# Substitutions in a minibinder against a bacterial class I SAM-dependent methyltransferase

Target methyltransferase: MLRDTFDEVAELYDRARPRYPEGLVDDLARAAGLGPGSRVLEIAPGTGQLTVPLAALGCAVTAVELGPSLAAVARHNLRTFPLAEVTVADFEHWPLPAEPFDLVVCATAFHWLDPAMRLPRTARALRPGGLLALVTTHHVKGGTVDFFERVQRCYERWDPATPPDLRQVDEADTATDTRELETSEYFDGVTVRRHARDIAYSVDEYLDVLLTYSGHRALDAASRDGLLADIRDLVETRYGGRLTKRYLHELITATRVS

Starting 90-residue minibinder: MTAEEIEERVKERMASSEVVARFRRRFPGEYELTIRVVPSEFEGEPVWMGHATYLPVDRSPGQMYVIRFVYSLDGRFLDVREPDIVPYVH

Co-folded model of the target and the binder:
Amino acid sequence: MLRDTFDEVAELYDRARPRYPEGLVDDLARAAGLGPGSRVLEIAPGTGQLTVPLAALGCAVTAVELGPSLAAVARHNLRTFPLAEVTVADFEHWPLPAEPFDLVVCATAFHWLDPAMRLPRTARALRPGGLLALVTTHHVKGGTVDFFERVQRCYERWDPATPPDLRQVDEADTATDTRELETSEYFDGVTVRRHARDIAYSVDEYLDVLLTYSGHRALDAASRDGLLADIRDLVETRYGGRLTKRYLHELITATRVS
Amino acid sequence: MTAEEIEERVKERMASSEVVARFRRRFPGEYELTIRVVPSEFEGEPVWMGHATYLPVDRSPGQMYVIRFVYSLDGRFLDVREPDIVPYVH
Repeated sequence: MLRDTFDEVAELYDRARPRYPEGLVDDLARAAGLGPGSRVLEIAPGTGQLTVPLAALGCAVTAVELGPSLAAVARHNLRTFPLAEVTVADFEHWPLPAEPFDLVVCATAFHWLDPAMRLPRTARALRPGGLLALVTTHHVKGGTVDFFERVQRCYERWDPATPPDLRQVDEADTATDTRELETSEYFDGVTVRRHARDIAYSVDEYLDVLLTYSGHRALDAASRDGLLADIRDLVETRYGGRLTKRYLHELITATRVS
Repeated sequence: MTAEEIEERVKERMASSEVVARFRRRFPGEYELTIRVVPSEFEGEPVWMGHATYLPVDRSPGQMYVIRFVYSLDGRFLDVREPDIVPYVH
């Protein structure tokens, strides 16, 4: 359900959201032993930002995307990769292929799947000893830290949902949520690798990123426009029209028990 | 009705809301809950908008979830929306 709100802005999502670090993709490829002929299931590829590098490794990628507009953009981005296929479907009800996968990967969307089915179902999709890989992205303290402290006042003014005094969390204080996998009967060998990345934005690029989030798009037009105008003014008058934001990506892997 | 009176109706509605129950099943964990009721507009009409903000206690995701409840100005329940994601990058 929440995933449906991104479908209307698929082109913006593709343009604005940061790409995954090469080091993360390299770690994933090594952990799963990926190469030509590797069978990969990707759940919720979005516009294909992780799918493209996997396809470039020669993987046979089956990607299952709920949103038709996101899927259309992903197909376009994958048009030169004949072994990559995007299916519009709800993974929770999608019939699993008879031939199992070497890797099941889900970036940013795994927590939206029903907790009762997501681990058993991904285990069923994998060969014994195959890998489940989850990629999460955290918004952490870094970059133009002073901007992120000041912008809180813009949100407090325009977005009634804003709790007071929100502050970014330092990477060192960011907890990795592996409890579900560590207690699972379906997976063991849980490993976490972290990739921190700073991204520089013009103000226009940063505002585009904000509009990829459903919470910003859900504001009424006057509030959303007011918020974005205040943020633009802040960035332009105090930060020279540019800012830097730090992201922390986590690659969480686990092996299907035989 | 006052915003305070609507807030109490939001709290009562949350206790039985299937939207809230479904959210809690899919996103288990501890949350700090804040409820804010403000005047707004829904389908061209003035309404009370109740914002129920679920902020994860550990803050680790860098984002929070907002469930919005819509009431007429005279306090009739009109709608509850599916949860929205709001990054708290500030």

The binder's sheet lies against a target loop containing Pro160, Ala161, Pro163 and Leu166. Its second helix meets target Trp112, while its last strand and tail run past target Ser214, Gly215, His139 and Tyr155.

All complexes here are models, so the binding outcomes drawn from them are predictions, not measurements. Each variant is compared with the reference, the best design so far, and substitutions carry forward only where stated.

## The sheet and the last strand

Q: What does p.Leu55Val do in the binder's second strand?

A: Predicted affinity is essentially unchanged. Leucine touches target Pro163 and Leu166, while the shorter valine reaches only Leu166, suggesting that this position's contact with Pro163 is dispensable.

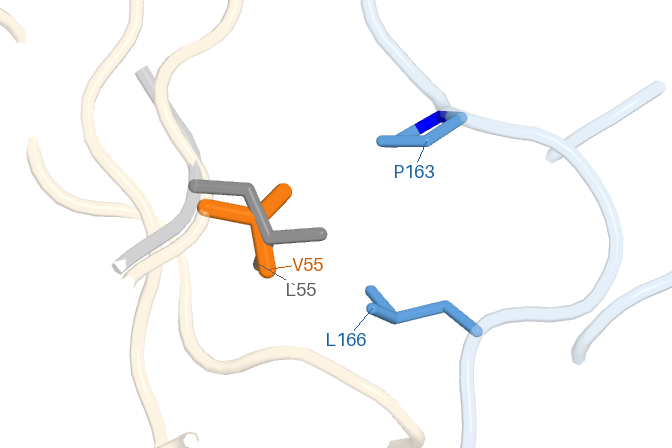
Position 55 in p.Leu55Val, with the old side chain gray, the new one orange, and target Pro163 and Leu166 blue. These views use one predicted model apiece and draw its polar contacts as dashes; the text goes by what most predictions agree on, which may be fewer bonds.

Q: How does p.Val66Phe in strand 3 fare alongside p.Pro87Ile in strand 5?

A: The pair is far inferior by the score. In the reference, Val66 rests on target Ala161, and Pro87 on target His139, Tyr213 and His216. The variant cannot be placed reliably, so crowding by phenylalanine and loss of proline's rigidity remain only possible explanations.

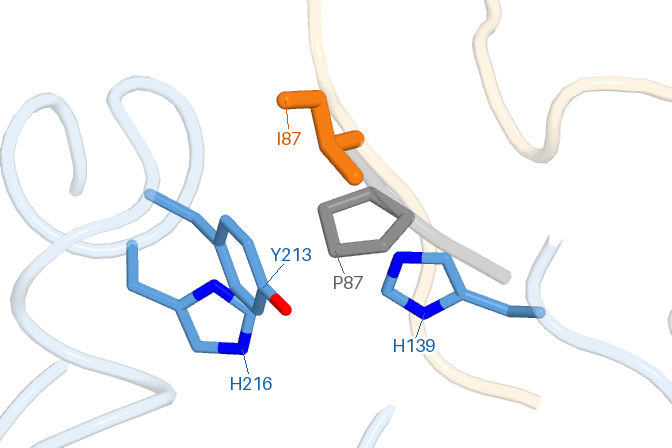
The p.Pro87Ile substitution beside target His139, Tyr213 and His216.

Q: What follows from p.Arg36Phe in strand 1 with p.Val86Asn in strand 5?

A: Binding is far less likely, by the model. Arg36 originally meets target Pro160, and Val86 meets target Gly215. The variant has no trustworthy bound arrangement, so contacts cannot show which substitution is responsible.

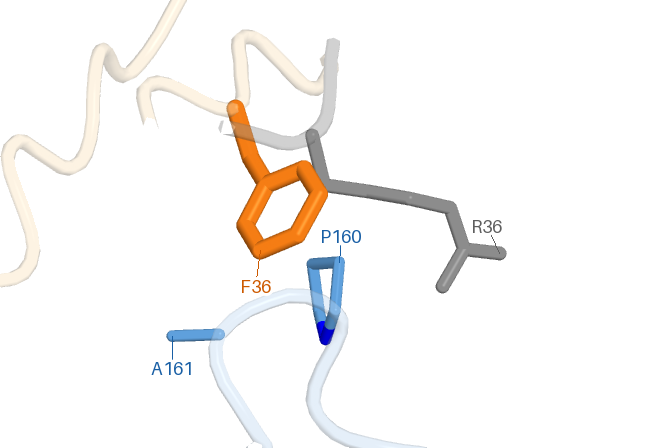
The p.Arg36Phe substitution near target Pro160 and Ala161.

## The tail and its surroundings

Q: Does p.His90Thr, at the binder's C terminus, matter?

A: By the score, it is level with the reference. Histidine lies against target Tyr155, whereas threonine only grazes target Phe148, Val151 and Tyr155. The histidine ring apparently contributes little.

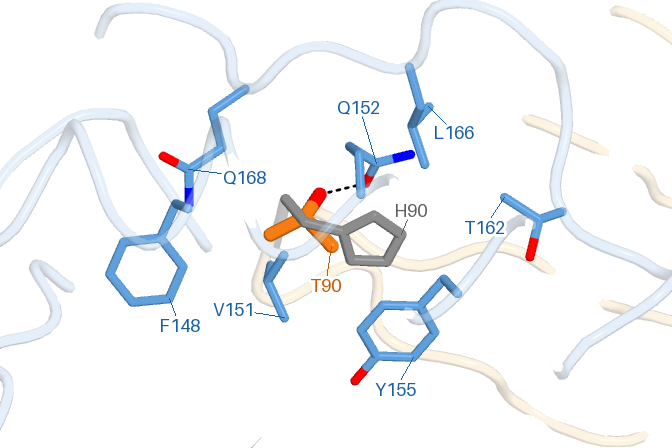
The p.His90Thr substitution among target residues including Phe148, Val151 and Tyr155.

Q: What about p.Glu82Trp, in the loop before strand 5?

A: Predicted binding hardly moves. Glutamate has no consistent partner, while tryptophan settles against target Trp112. An added aromatic contact does not necessarily bring a benefit.

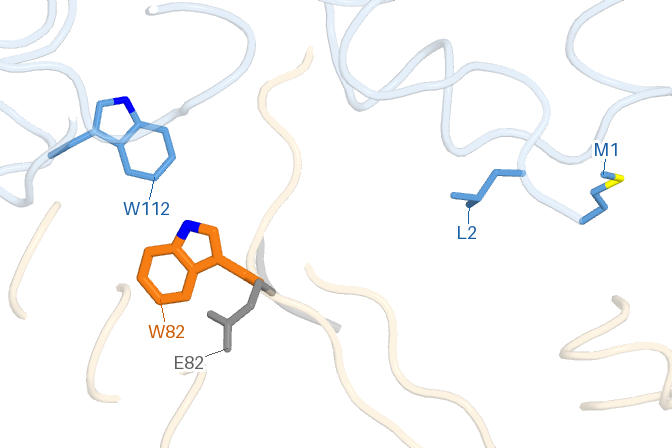
The p.Glu82Trp substitution with target Met1, Leu2 and Trp112.

Q: How does the tail respond to p.Val89Ile?

A: The variant is about as likely to bind, by the model. Valine's contacts with target His139 and Phe148 give way to isoleucine's with target Gln168, perhaps an even trade.

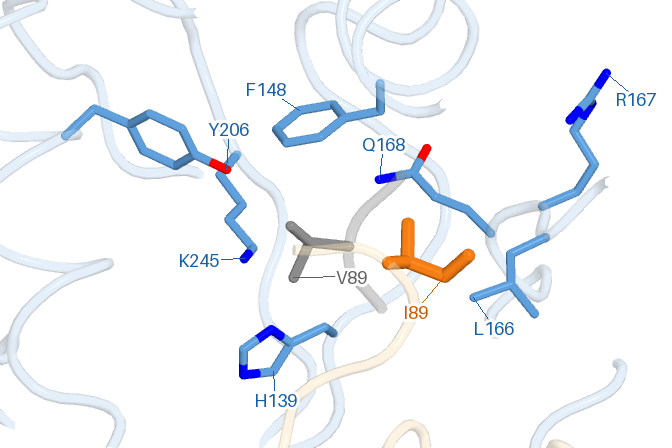
The p.Val89Ile substitution near target residues including His139, Phe148 and Gln168.

Q: Back on strand 2, what does p.His51Met change?

A: Predicted affinity holds steady. Both side chains cover target Pro160 and Ala161, so flexible methionine seems an adequate replacement for the ring. Binder Arg36 gains a hydrogen bond to the target Pro160 backbone, without evident benefit.

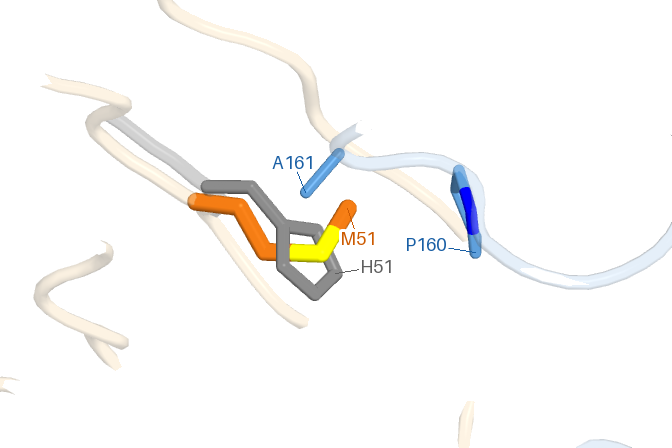
The p.His51Met substitution against target Pro160 and Ala161.

Q: What happens with p.His90Lys at the terminus?

A: Predicted affinity rises sharply, and this variant becomes the reference. Lys90 keeps the contact with target Tyr155, adds target His216, and uses its backbone to hydrogen-bond to target Tyr206 and Lys245. Elsewhere, binder Asp84 bonds to the target Gly215 backbone and binder Ile85 reaches target His111, although binder Pro87 leaves target Tyr213. A long, flexible side chain may seat the terminus in a way that histidine and threonine do not.

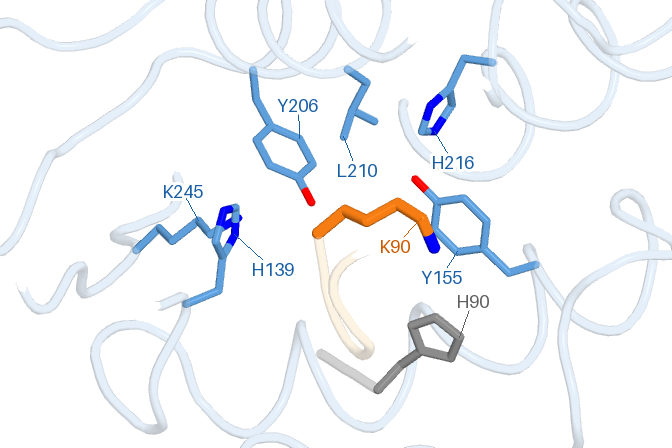
The p.His90Lys substitution, with the old binder overlaid on the new pose, near target Tyr155, Tyr206, His216 and Lys245.

## Packing across the strands

Q: How does strand 5 take p.Ile85Trp?

A: It is predicted to impair binding severely. Isoleucine fits against target His111 and Trp112. Tryptophan keeps Trp112 but exchanges His111 for target Tyr213, with backbone hydrogen bonds to target Ser214 and Gly215. Despite other new contacts, binder Arg26, Met64 and Arg68 lose their packing on target Trp112, Leu166 and Ala218, respectively. The bulky ring may shift the whole binder.

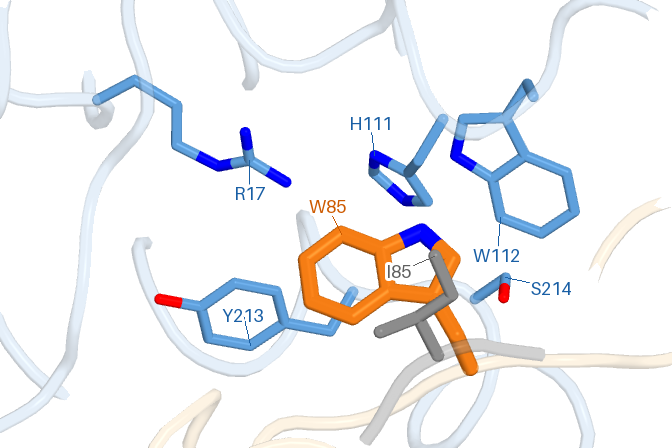
The p.Ile85Trp substitution among target residues including His111, Trp112 and Tyr213.

Q: What comes of combining p.Gly62Leu in a loop with p.Met64Leu in strand 3?

A: Predicted affinity falls. Gly62 only skims target Val169, whereas Leu62 engages target His138, Val169 and Thr174. However, Leu64 keeps target Pro163 while losing Leu166, and binder Leu55, Arg68 and Pro83 also lose contacts. Either methionine's reach or glycine's backbone freedom could matter.

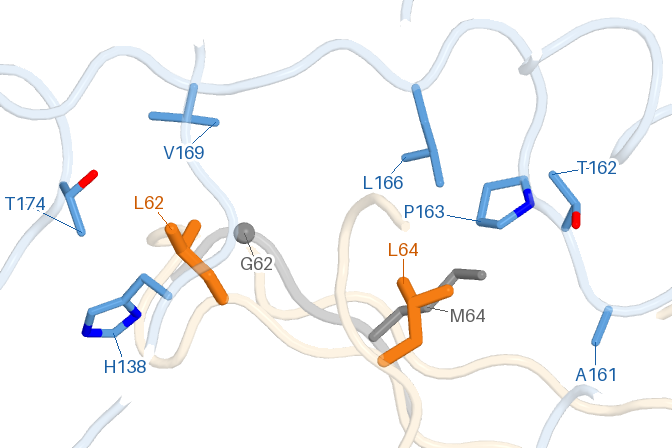
The p.Gly62Leu and p.Met64Leu substitutions near target His138, Pro163, Leu166, Val169 and Thr174.

Q: What is the effect of p.Leu55Ile in strand 2?

A: The variant is inferior by the score. Both isomers touch target Pro163, but binder Ile85 loses target His111. Local contacts do not explain the result, and branching near the backbone is an insufficient reason, since valine is tolerated in the starting design.

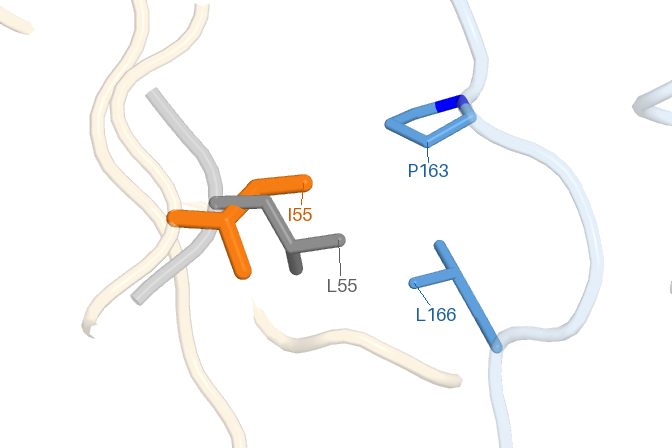
The p.Leu55Ile substitution beside target Pro163 and Leu166.

## The helix, terminus and loop

Q: How do p.Arg26Gln in helix 2 and p.Lys90Arg at the terminus perform together?

A: They are predicted to improve binding, and both enter the reference. Gln26 retains a hydrogen bond to the target Trp112 backbone but gives up arginine's salt bridge with target Glu92 and some packing. Arg90 stays on target Tyr155 and loses its contacts with target His216 and Lys245, while gaining a salt bridge with target Asp159 and a hydrogen bond to target Thr162. Arginine's broad, charged tip suits such partners, but neither substitution is tested alone.

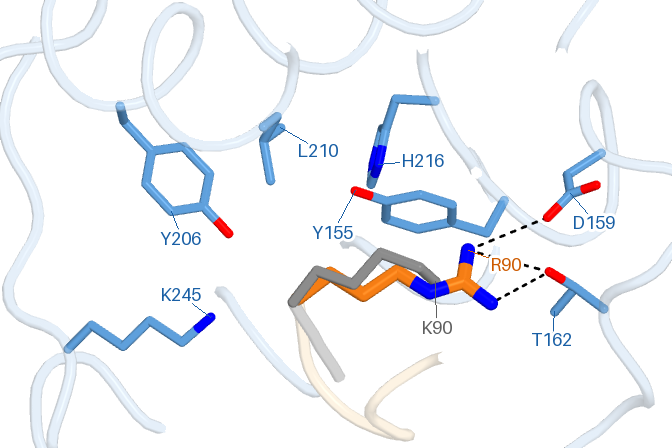
The p.Lys90Arg substitution among target residues including Tyr155, Asp159, Thr162 and Tyr206.

Q: What does p.Pro61Lys do in the loop between strands 2 and 3?

A: Binding becomes more likely, by the model, and Lys61 joins the reference. Proline only brushes target His138, whereas lysine forms a salt bridge with target Asp177. Its length and positive charge plausibly let it use an acidic partner that proline cannot.

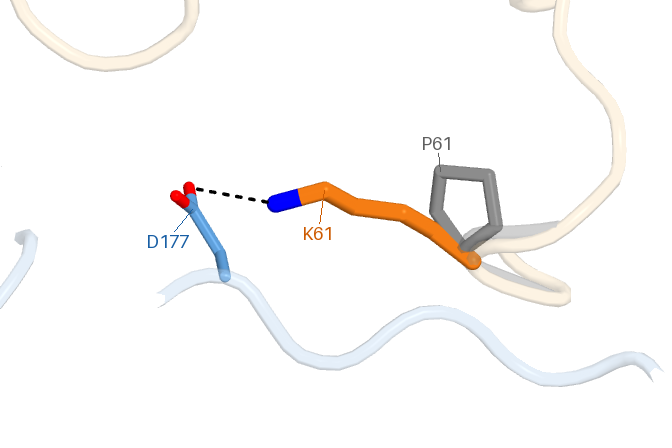
The p.Pro61Lys substitution with target Asp177.

## The sheet and its rim

Q: What results from p.Arg68Tyr in strand 3 with p.Pro87Ser in strand 5?

A: Predicted affinity falls steeply. Position 68 still touches target Ala218, and Ser87 keeps target His139 while adding a hydrogen bond to it. The backbone bond to target Lys245 passes from binder Val89 to Arg90. These contacts do not explain so large a drop, though lost charge or lost rigidity might.

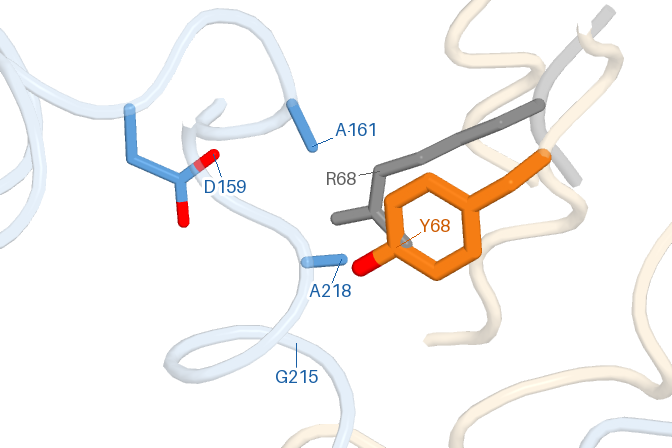
The p.Arg68Tyr substitution near target Asp159, Ala161, Gly215 and Ala218.

Q: How does p.Val38Tyr in strand 1 compare?

A: It is less likely to bind, by the model. Tyrosine meets target Pro160 as valine does, but binder His51 loses that proline, binder Val66 loses target Ala161, and binder Thr53 loses its hydrogen bond to the Ala161 backbone. The larger ring probably props the sheet away from the target loop.

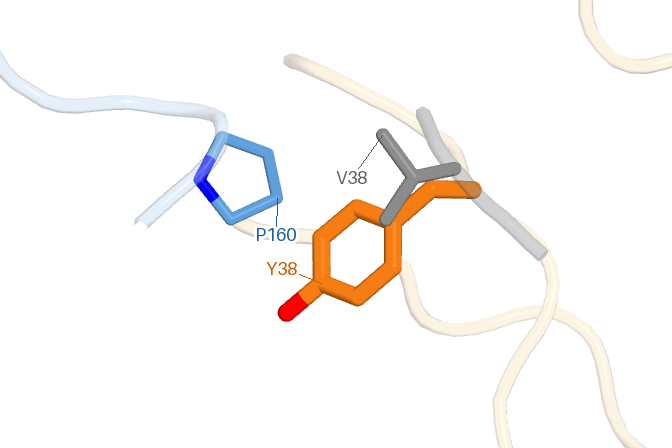
The p.Val38Tyr substitution against target Pro160.

Q: What does the loop substitution p.Arg59Phe bring?

A: By the score, little changes, and the reference stands. Phenylalanine rests on target Val169, which arginine scarcely reaches, yet this extra nonpolar contact seems to add little.

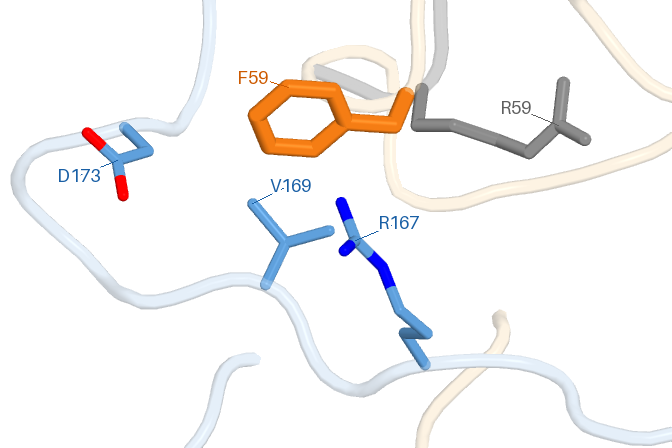
The p.Arg59Phe substitution with target Arg167, Val169 and Asp173.

## The whole interface

The best design carries p.Arg26Gln, p.Pro61Lys and p.His90Arg. It is far superior to the start by the score, and its interface is modelled with confidence.

Final sequence: MTAEEIEERVKERMASSEVVARFRRQFPGEYELTIRVVPSEFEGEPVWMGHATYLPVDRSKGQMYVIRFVYSLDGRFLDVREPDIVPYVR

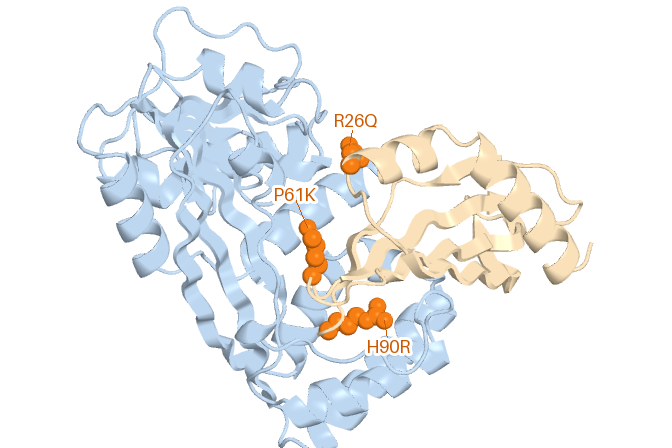
The final complex, with the target pale blue, the binder pale orange, and side chains that differ from the start as orange spheres.

The predictions favor long, positive side chains at binder positions 90 and 61. Lysine at 90 gives the clearest gain from a single substitution, arginine there reaches target Asp159, and Lys61 pairs with target Asp177. Position 26 bonds to the target Trp112 backbone as either arginine or glutamine.

On the sheet, they favor modestly sized side chains: Val38 on target Pro160, Thr53 bonded to target Ala161, Leu55 and Met64 by target Leu166, and Ile85 against target His111 and Trp112. Large aromatics at 38 and 85 and isoleucine at 55 are best avoided. Keeping binder Pro87 is prudent, although the evidence comes only from paired substitutions. Extra aromatic packing from loop positions 59 and 82 brings no predicted advantage.